# Nanobody mutations against a Hyphomicrobiales chorismate mutase

The target is chorismate mutase from Hyphomicrobiales: MSAVDPALAAARVEIDAIDDRIVDHLVERVAVVRRVVGIKQAAGIPALLPDRVEEVVARVCDRACAKGIPPDLAEEVWRTIIAWTVRFEESQLDAKE

The starting nanobody, numbered sequentially along its chain: QVQLQESGGGLVQAGGSLRLSCAASGRTSGIFSMAWFRQTPGKEREFVAAIYLGDDDTLYADSVKGRLTISRGNAKNTVSLQMNVLKPDDTAVYYCAARDIALGRAWAYWGQGTQVTVSS

Modelled complex:
Amino acid sequence: MSAVDPALAAARVEIDAIDDRIVDHLVERVAVVRRVVGIKQAAGIPALLPDRVEEVVARVCDRACAKGIPPDLAEEVWRTIIAWTVRFEESQLDAKE
Amino acid sequence: QVQLQESGGGLVQAGGSLRLSCAASGRTSGIFSMAWFRQTPGKEREFVAAIYLGDDDTLYADSVKGRLTISRGNAKNTVSLQMNVLKPDDTAVYYCAARDIALGRAWAYWGQGTQVTVSS
């Protein structure tokens, strides 16, 4: 038989389905980021806005806490997403890759 | 330095309403969110509601959703908590809290608290 417990295998199926939905939301998020690049380019606004970064992190951590999951999970994830987003925006605002 | 002052607490019968207010004064330019917490004797302080001052978005604890509403007050850096359909379990000291962007995401500023007592 497989080395994987049936209950564990079933849980992995659930996690994979959830991860698919997370990726779908990342697709939506990146679409907004592409529009934000255009807005920032037109207005002369830089990609990195430190105060906004901290507001976003605070907001997601608050929601994690209110929903009963560790706020440090939300912080780790969103700081990674934001760091990538800032690098992406910087590359697009330079209009040269 | 930021000072927070709560008002509006008091005694009310179950099913009744109260409106709490909190005003922030002092060096408030970095305040980006304000919140209400509450505490009953023998329990840890409990998150009630938060508002984000940039866009007025809100967050509620599940225990109060639909009955309590946080909103901006008339003055800058003032928030209100409208409390409807109050239950004896809502009896607590209610604290206003604020965060400054320069100090991170911790609730750095706290008011003295205002007592809300809901009689059956």
């Amino acid at each position: 038989m497989s080395a994987v417990d049936p209950a564990l295998a079933a849980a992995r199926v659930e996690i994979d389905a959830i991860d698919d939905r997370i990726v779908d939301h990342l697709v939506e998020r990146v679409a907004v980021v592409r529009r934000v690049v255009g807005i920032k380019q037109a207005a002369g606004i830089p990609a990195l806005l430190p105060d906004r970064v901290e507001e976003v992190v605070a907001r997601v951590c608050d929601r994690a806490c209110a929903k009963g999951i560790p706020p440090d999970l939300a912080e780790e994830v969103w700081r990674t997403i934001i760091a990538w987003t800032v690098r992406f925006e910087e590359s697009q605002l330079d209009a040269k890759e | 330095q930021v000072q927070l002052q709560e008002s509006g607490g008091g005694l009310v019968q179950a099913g009744g309403s109260l409106r709490l207010s909190c005003a922030a004064s002092g060096r408030t330019s970095g305040i980006f969110s304000m919140a209400w917490f509450r505490q009953t004797p023998g329990k840890e302080r409990e998150f009630v509601a938060a508002i984000y001052l940039g866009d007025d978005d809100t967050l509620y604890a599940d225990s109060v959703k639909g009955r309590l509403t946080i909103s901006r007050g008339n003055a800058k850096n003032t928030v209100s908590l409208q409390m409807n359909v109050l239950k004896p379990d809502d009896t607590a000291v209610y604290y206003c809290a604020a965060r400054d962007i320069a100090l991170g995401r911790a609730w750095a500023y706290w008011g003295q608290g205002t007592q809300v007592t809901v009689s059956s």

Every structure and change in binding described here is computed, not measured.

## Serine in place of Asp57

The predicted result for serine in place of the nanobody's Asp57 is essentially no change in binding. In CDR2, the aspartate forms a salt bridge with target Arg59, and serine keeps that partner through a hydrogen bond. A small polar group apparently serves about as well as a charge here. The starting sequence remains the working design.

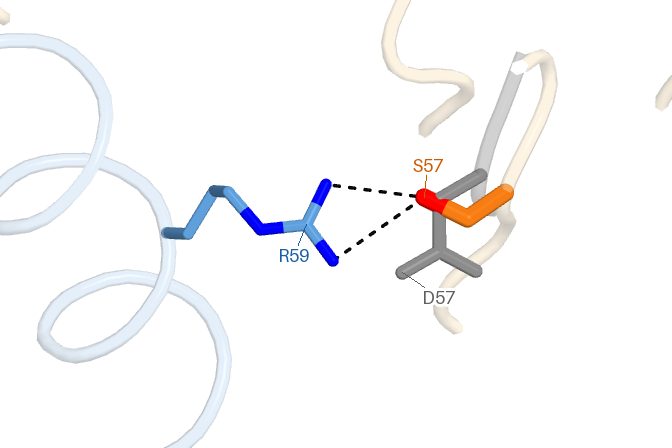
Serine in place of Asp57 beside target Arg59, with the old side chain gray, the new one orange and target residues blue. Only one of the repeated predictions is pictured each time, with dashes for its possible hydrogen bonds; the description keeps to bonds found in a majority of the models.

## Tyrosine in place of Leu59

With tyrosine in place of Leu59, the nanobody is expected to bind far more weakly than the working design. This CDR2 leucine rests against target Asp62, Arg63 and Ala66. The variant has no reliable bound structure, so it is only an inference that the ring is too bulky for that spot. Leucine stays.

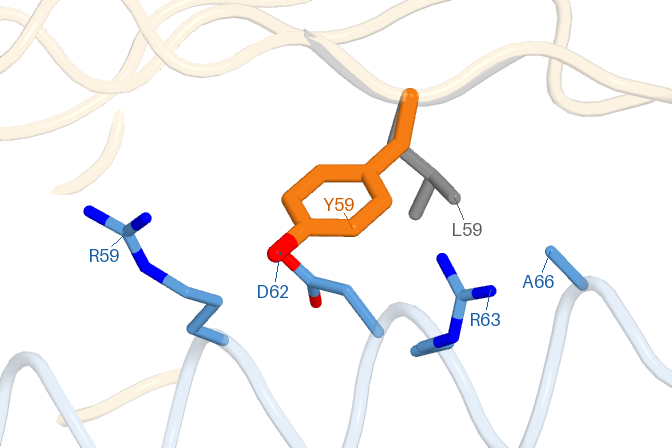
Tyrosine in place of Leu59, overlaid on the earlier pose, with target Arg59, Asp62, Arg63 and Ala66.

## Tyrosine in place of Arg105

Introducing tyrosine in place of Arg105 should lower binding sharply, according to the prediction. The CDR3 arginine lies along target Ala58 and Cys61 and pairs with target Glu75. Tyrosine cannot make that salt bridge and is broad and rigid, which may suit it poorly to the helix surface. No convincing pose emerges, and the mutation is dropped.

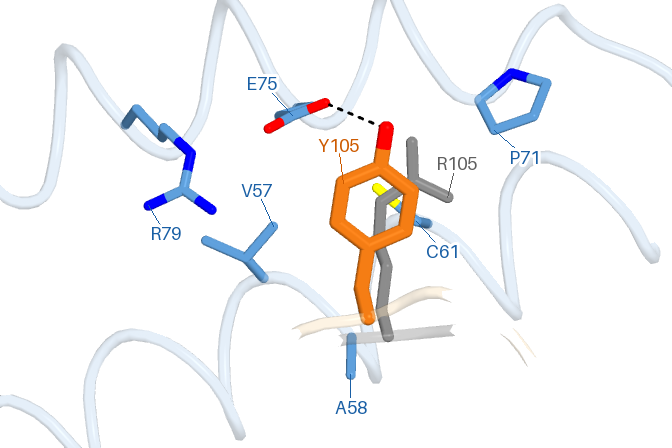
Tyrosine in place of Arg105, with target Val57, Ala58, Cys61, Pro71, Glu75 and Arg79.

## Aspartate in place of Ser33

Aspartate in place of Ser33 is a computed loss for binding. Neither residue makes lasting contact with the target from this CDR1 position, but its neighbor Phe32 loses contact with target Glu55 and Ala58. The nanobody's Ile101 shifts from target Asp51 to Ala58, and its Tyr52 settles against target Asp62. The added charge may disturb the loop that presents Phe32, so serine is retained.

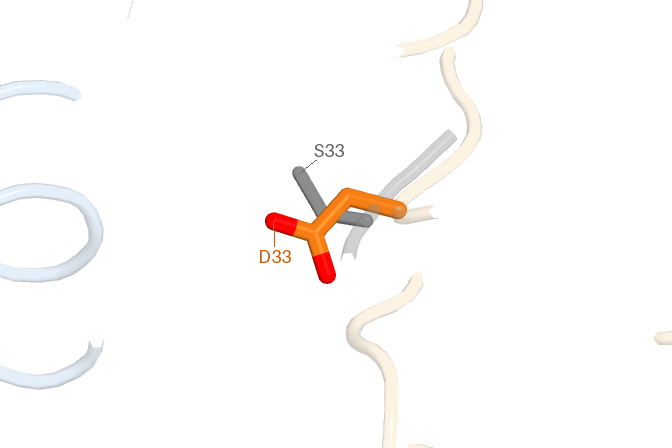
Aspartate in place of Ser33, with no target residue near enough to draw.

## Tyrosine in place of Leu59, isoleucine in place of Arg99, histidine in place of Ile101

The predicted verdict on combining tyrosine at 59, isoleucine at 99 and histidine at 101 is a large loss. Besides replacing Leu59, this design removes Arg99's salt bridge to target Asp62 and replaces the isoleucine that touches target Asp51 and Glu54. Its placement on the target is uncertain. Tyr59 does badly even alone, so little can be learned about the two CDR3 mutations. None is kept.

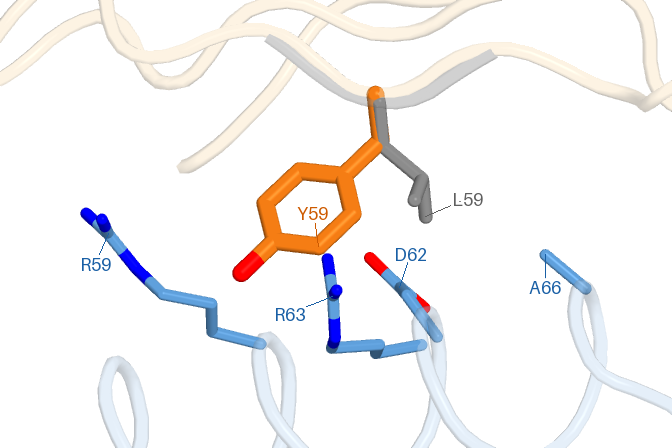
Tyrosine in place of Leu59, superimposed on the earlier pose, with target Arg59, Asp62, Arg63 and Ala66.

## Tyrosine in place of Met34, serine in place of Gly54, alanine in place of Arg105

Carrying tyrosine at 34, serine at 54 and alanine at 105, the variant is predicted to bind tighter than the working design. Position 34 in CDR1 has no persistent target contact before or after. In CDR2, Ser54 adds hydrogen bonds to target Glu55 and Arg59 where glycine offered none. Ala105 gives up the salt bridge to target Glu75, but sits against target Val57 and Ala58 and makes a backbone hydrogen bond to target Glu54.

Elsewhere, framework Phe47 now meets target Asp62 and Cys65, Tyr52 packs against target Asp62, and Ile101 leaves target Glu54. A small residue at 105 may let the nanobody sit closer to the helix, though no single mutation can take the credit. All three enter the working design.

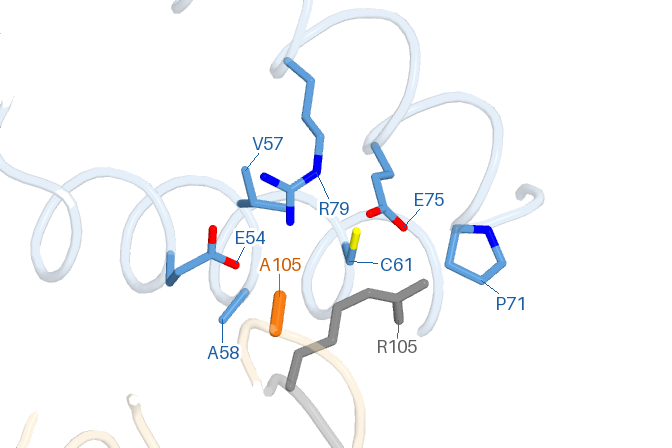
Alanine in place of Arg105, with target Glu54, Val57, Ala58, Cys61, Pro71, Glu75 and Arg79.

## Threonine in place of Ser54, tyrosine in place of Leu59, arginine in place of Gly104

Introducing threonine at 54, tyrosine at 59 and arginine at 104 is expected to weaken binding greatly. Thr54 preserves both of serine's hydrogen bonds. Tyr59 touches target Arg59, Asp62 and Arg63 but no longer Ala66, and Arg104 leans on target Glu54, which glycine only grazed. Tyr52 also gains packing and a hydrogen bond to the backbone of target Ala58.

These contacts do not account for so large a drop. Tyr59 is a suspect given its history, but it is not isolated here. The working design is unchanged.

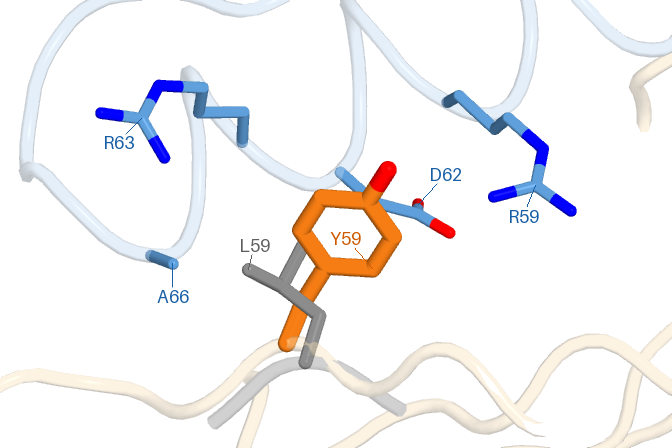
Tyrosine in place of Leu59, with target Arg59, Asp62, Arg63 and Ala66.

## Aspartate in place of Tyr52

Aspartate in place of Tyr52 is a major predicted loss. The CDR2 tyrosine lies against target Arg59 and Asp62 and hydrogen-bonds to the latter. Aspartate removes the ring and would bring negative charge toward that target carboxylate. Either could explain the result, though there is no trustworthy pose to check. Tyrosine stays.

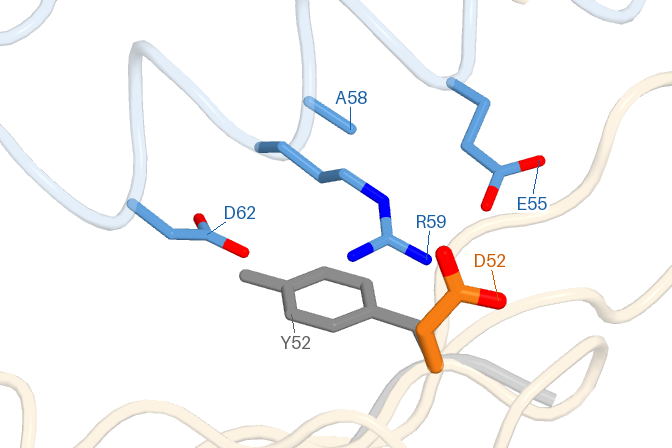
Aspartate in place of Tyr52, laid over the earlier pose, with target Glu55, Ala58, Arg59 and Asp62.

## Tyrosine in place of Asp57

For tyrosine in place of Asp57, the computed outcome is a steep loss, with no dependable bound structure. The salt bridge to target Arg59 goes, but serine was tolerated here in the starting design, so losing the charge is probably not the whole story. The ring's size is the likelier problem. Aspartate is retained.

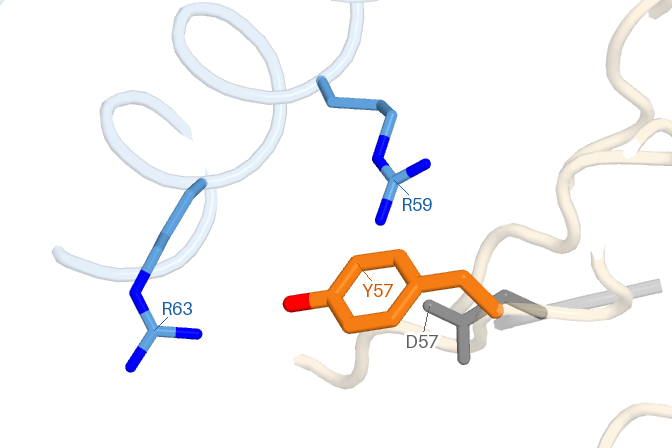
Tyrosine in place of Asp57, with target Arg59 and Arg63.

## Lysine in place of Gly104

With lysine in place of Gly104, predicted binding is weaker than in the working design. Lysine lies against target Glu54 without forming a salt bridge, and Ile101 regains contact there. Meanwhile Ala105 loses its backbone hydrogen bond to that glutamate, Ser54 loses its bond to target Arg59, and Phe47 leaves target Asp62. Glycine may allow a CDR3 shape that a long side chain upsets, and it is kept.

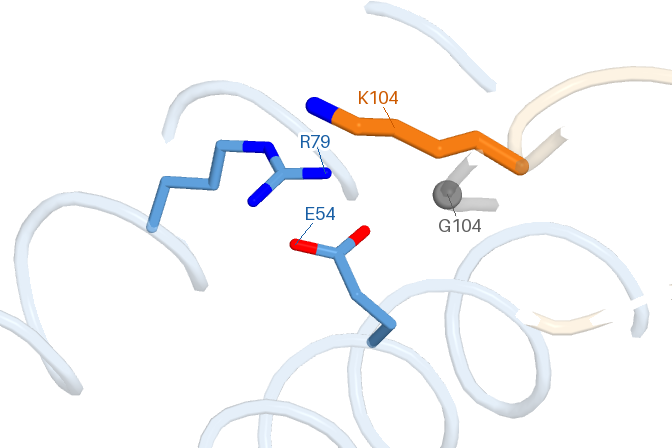
Lysine in place of Gly104, with target Glu54 and Arg79.

## Arginine in place of Ala50, isoleucine in place of Tyr52, histidine in place of Arg99

Introducing arginine at 50, isoleucine at 52 and histidine at 99 is predicted to lower binding. In CDR2, Arg50 makes a salt bridge to target Asp62, which alanine scarcely reached, but also brings positive charge near target Arg59. Ile52 keeps contact with that arginine while losing tyrosine's hold on target Asp62. His99 still touches target Ala58, but its link to target Asp62 is now a hydrogen bond instead of a salt bridge.

Ala105 gains contact with target Cys61, and Trp107 with target Asp62, yet the same three interactions disappear as with Lys104. The new salt bridge seems not to repay the combined costs, and the set is discarded.

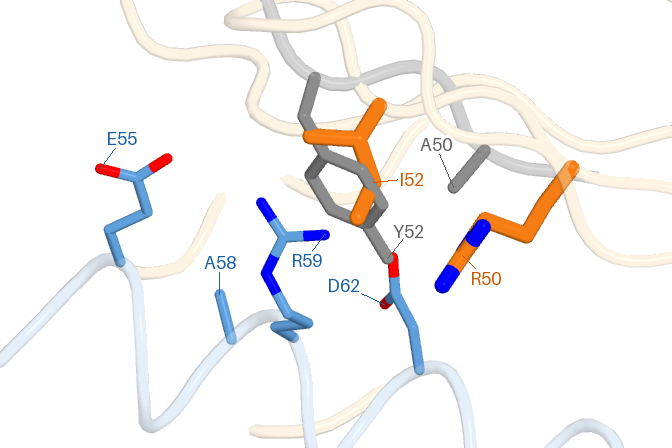
Isoleucine in place of Tyr52 and arginine in place of Ala50, with target Glu55, Ala58, Arg59 and Asp62.

## Glutamate in place of Leu59

Glutamate in place of Leu59 is a predicted gain for binding. It keeps leucine's contacts with target Asp62, Arg63 and Ala66 and adds a salt bridge to Arg63. Unlike tyrosine, it is slim and flexible, which plausibly lets it fill the same space while reaching the positive charge. Glu59 joins the working design.

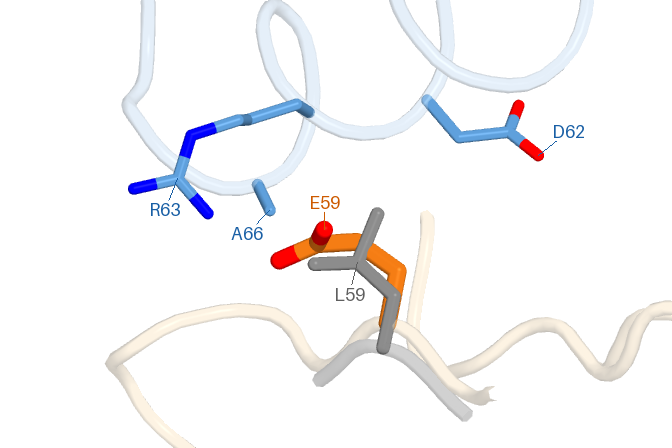
Glutamate in place of Leu59, with target Asp62, Arg63 and Ala66.

## Glutamine in place of Phe32, serine in place of Arg99, asparagine in place of Gly104

The prediction for glutamine at 32, serine at 99 and asparagine at 104 together is a large loss. This removes the ring that covers target Glu55 and Ala58, the arginine that pairs with target Asp62, and the glycine beside target Glu54. With three mutations and no credible pose, the blame cannot be divided. None carries forward.

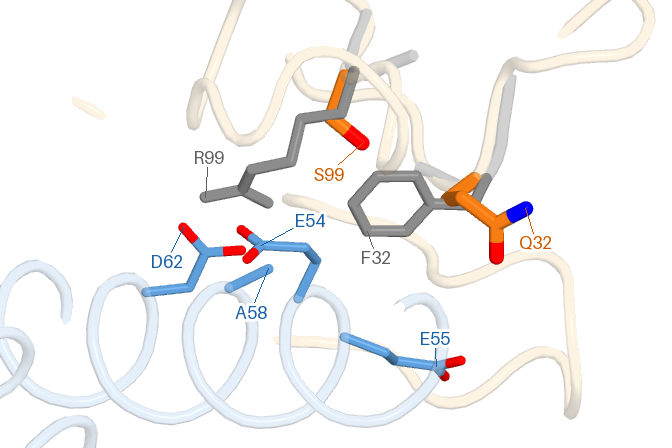
Glutamine in place of Phe32 and serine in place of Arg99, overlaid on the earlier pose, with target Glu54, Glu55, Ala58 and Asp62.

## Arginine in place of Leu103

Against the working design, the variant with arginine in place of Leu103 is expected to bind much more weakly. This CDR3 leucine has no consistent target contact and the variant cannot be placed with confidence, so contacts offer no explanation. Leucine may help shape the loop, and it stays.

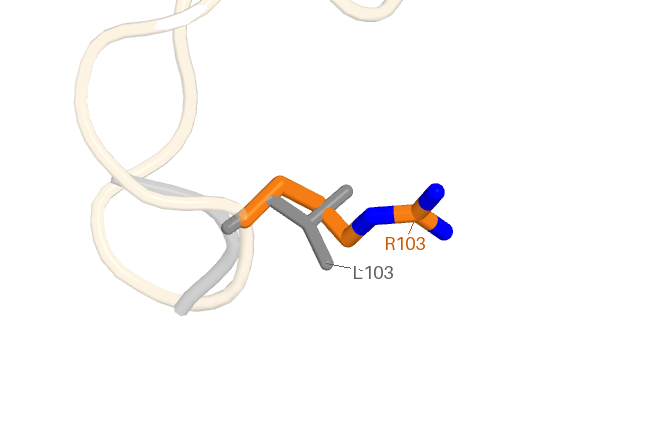
Arginine in place of Leu103, superimposed on the earlier pose, with no target residue close enough to show.

## Tyrosine in place of Phe32

Introducing tyrosine in place of Phe32 sharply lowers computed binding. The phenylalanine rests on target Glu55 and Ala58, and tyrosine adds only a hydroxyl. That group may lack room or a hydrogen-bonding partner, but without a reliable pose this is conjecture. Phenylalanine is kept.

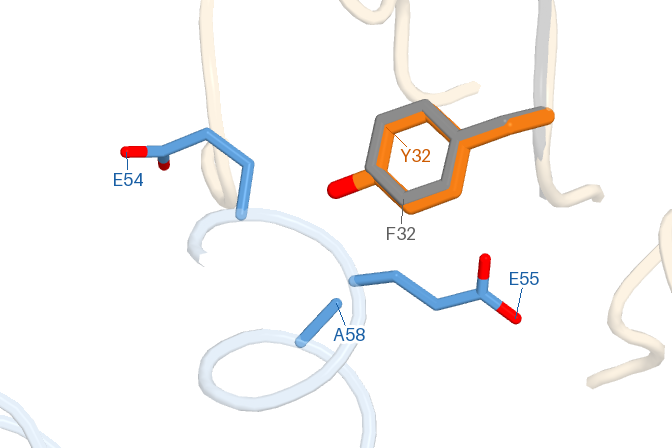
Tyrosine in place of Phe32, laid over the earlier pose, with target Glu54, Glu55 and Ala58.

## Arginine in place of Ala105

Arginine in place of Ala105 is a large predicted loss and yields no convincing complex. Alanine sits against target Val57 and Ala58, with its backbone bonded to target Glu54. Arginine was accommodated in the starting design, where it reached target Glu75, but the present arrangement may leave it too little room. This reversal supports a real contribution from Ala105, which remains.

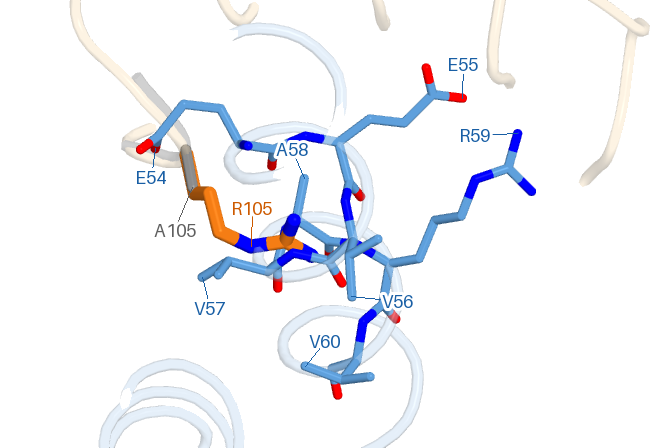
Arginine in place of Ala105, overlaid on the earlier pose, with target Glu54 through Val60.

## Leucine in place of Trp107

The computed result for leucine in place of Trp107 is a gain. The CDR3 tryptophan only brushes target Asp62, and leucine makes no regular contact at all. Phe32, however, now also reaches target Glu54. The benefit looks indirect, perhaps from the loops settling around a smaller residue, and the contacts do not fully explain it. Leu107 enters the working design.

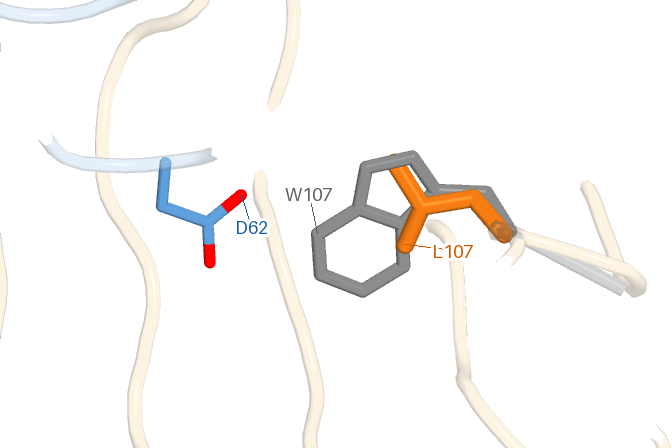
Leucine in place of Trp107, with target Asp62.

## Glutamate in place of Asp55

With glutamate in place of Asp55, the nanobody is predicted to bind more weakly than the working design. The CDR2 aspartate forms a salt bridge with target Arg59 despite lying near the like-charged target Glu55. Glutamate, one carbon longer, holds no stable target contact. Tyr52 gains contact with target Glu55 and Ala58, and Ile101 with target Glu54, but these apparently do not replace the salt bridge. Aspartate stays.

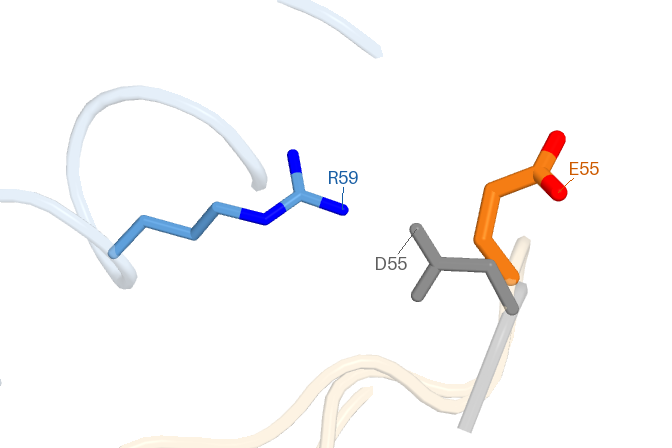
Glutamate in place of Asp55, with target Arg59.

## What this target wants from a binder

The best design overall carries Tyr34, Ser54, Glu59, Ala105 and Leu107. It is predicted to bind far better than the starting nanobody, and its interface is modelled with confidence.

Its sequence is: QVQLQESGGGLVQAGGSLRLSCAASGRTSGIFSYAWFRQTPGKEREFVAAIYLSDDDTEYADSVKGRLTISRGNAKNTVSLQMNVLKPDDTAVYYCAARDIALGAALAYWGQGTQVTVSS

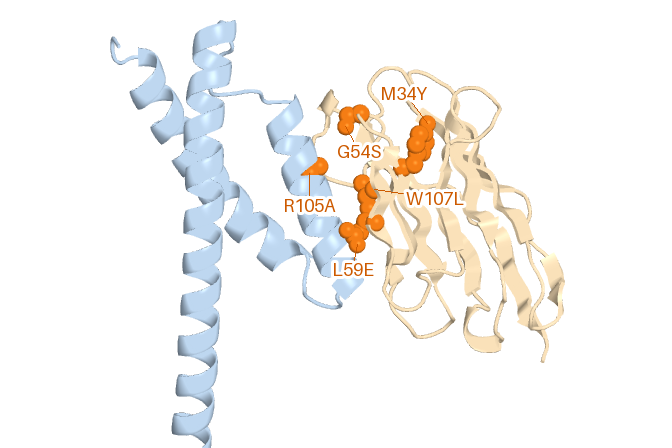
The final complex, with the target pale blue, the nanobody pale orange and side chains that differ from the start as orange spheres.

The site is a helical face running from target Asp51 to Lys67, and the predictions favor matching its charges locally. On the basic side, the nanobody's Asp55 and Asp57 pair with target Arg59, its Glu59 with target Arg63, and its framework Asp62 with target Lys67. Target Asp62 takes a salt bridge from Arg99 and a hydrogen bond from Tyr52, while target Glu55 takes a hydrogen bond from Ser54. Reach matters too: nanobody position 55 prefers aspartate to glutamate, and 57 accepts aspartate or serine.

Close packing supplies the rest. Phe32 covers target Glu54, Glu55 and Ala58, Phe47 covers target Asp62, Cys65 and Ala66, and Ile101 meets target Asp51. In CDR3, the predictions favor glycine at 104, alanine at 105 against target Val57 and Ala58, and leucine over tryptophan at 107.

They disfavor tyrosine at nanobody positions 32, 57, 59 and 105, aspartate at 33 or 52, and long basic side chains at 103 to 105 in the later designs. Overall, the modelled interface does best with compact side chains against the helix and charges placed where they can reach a partner.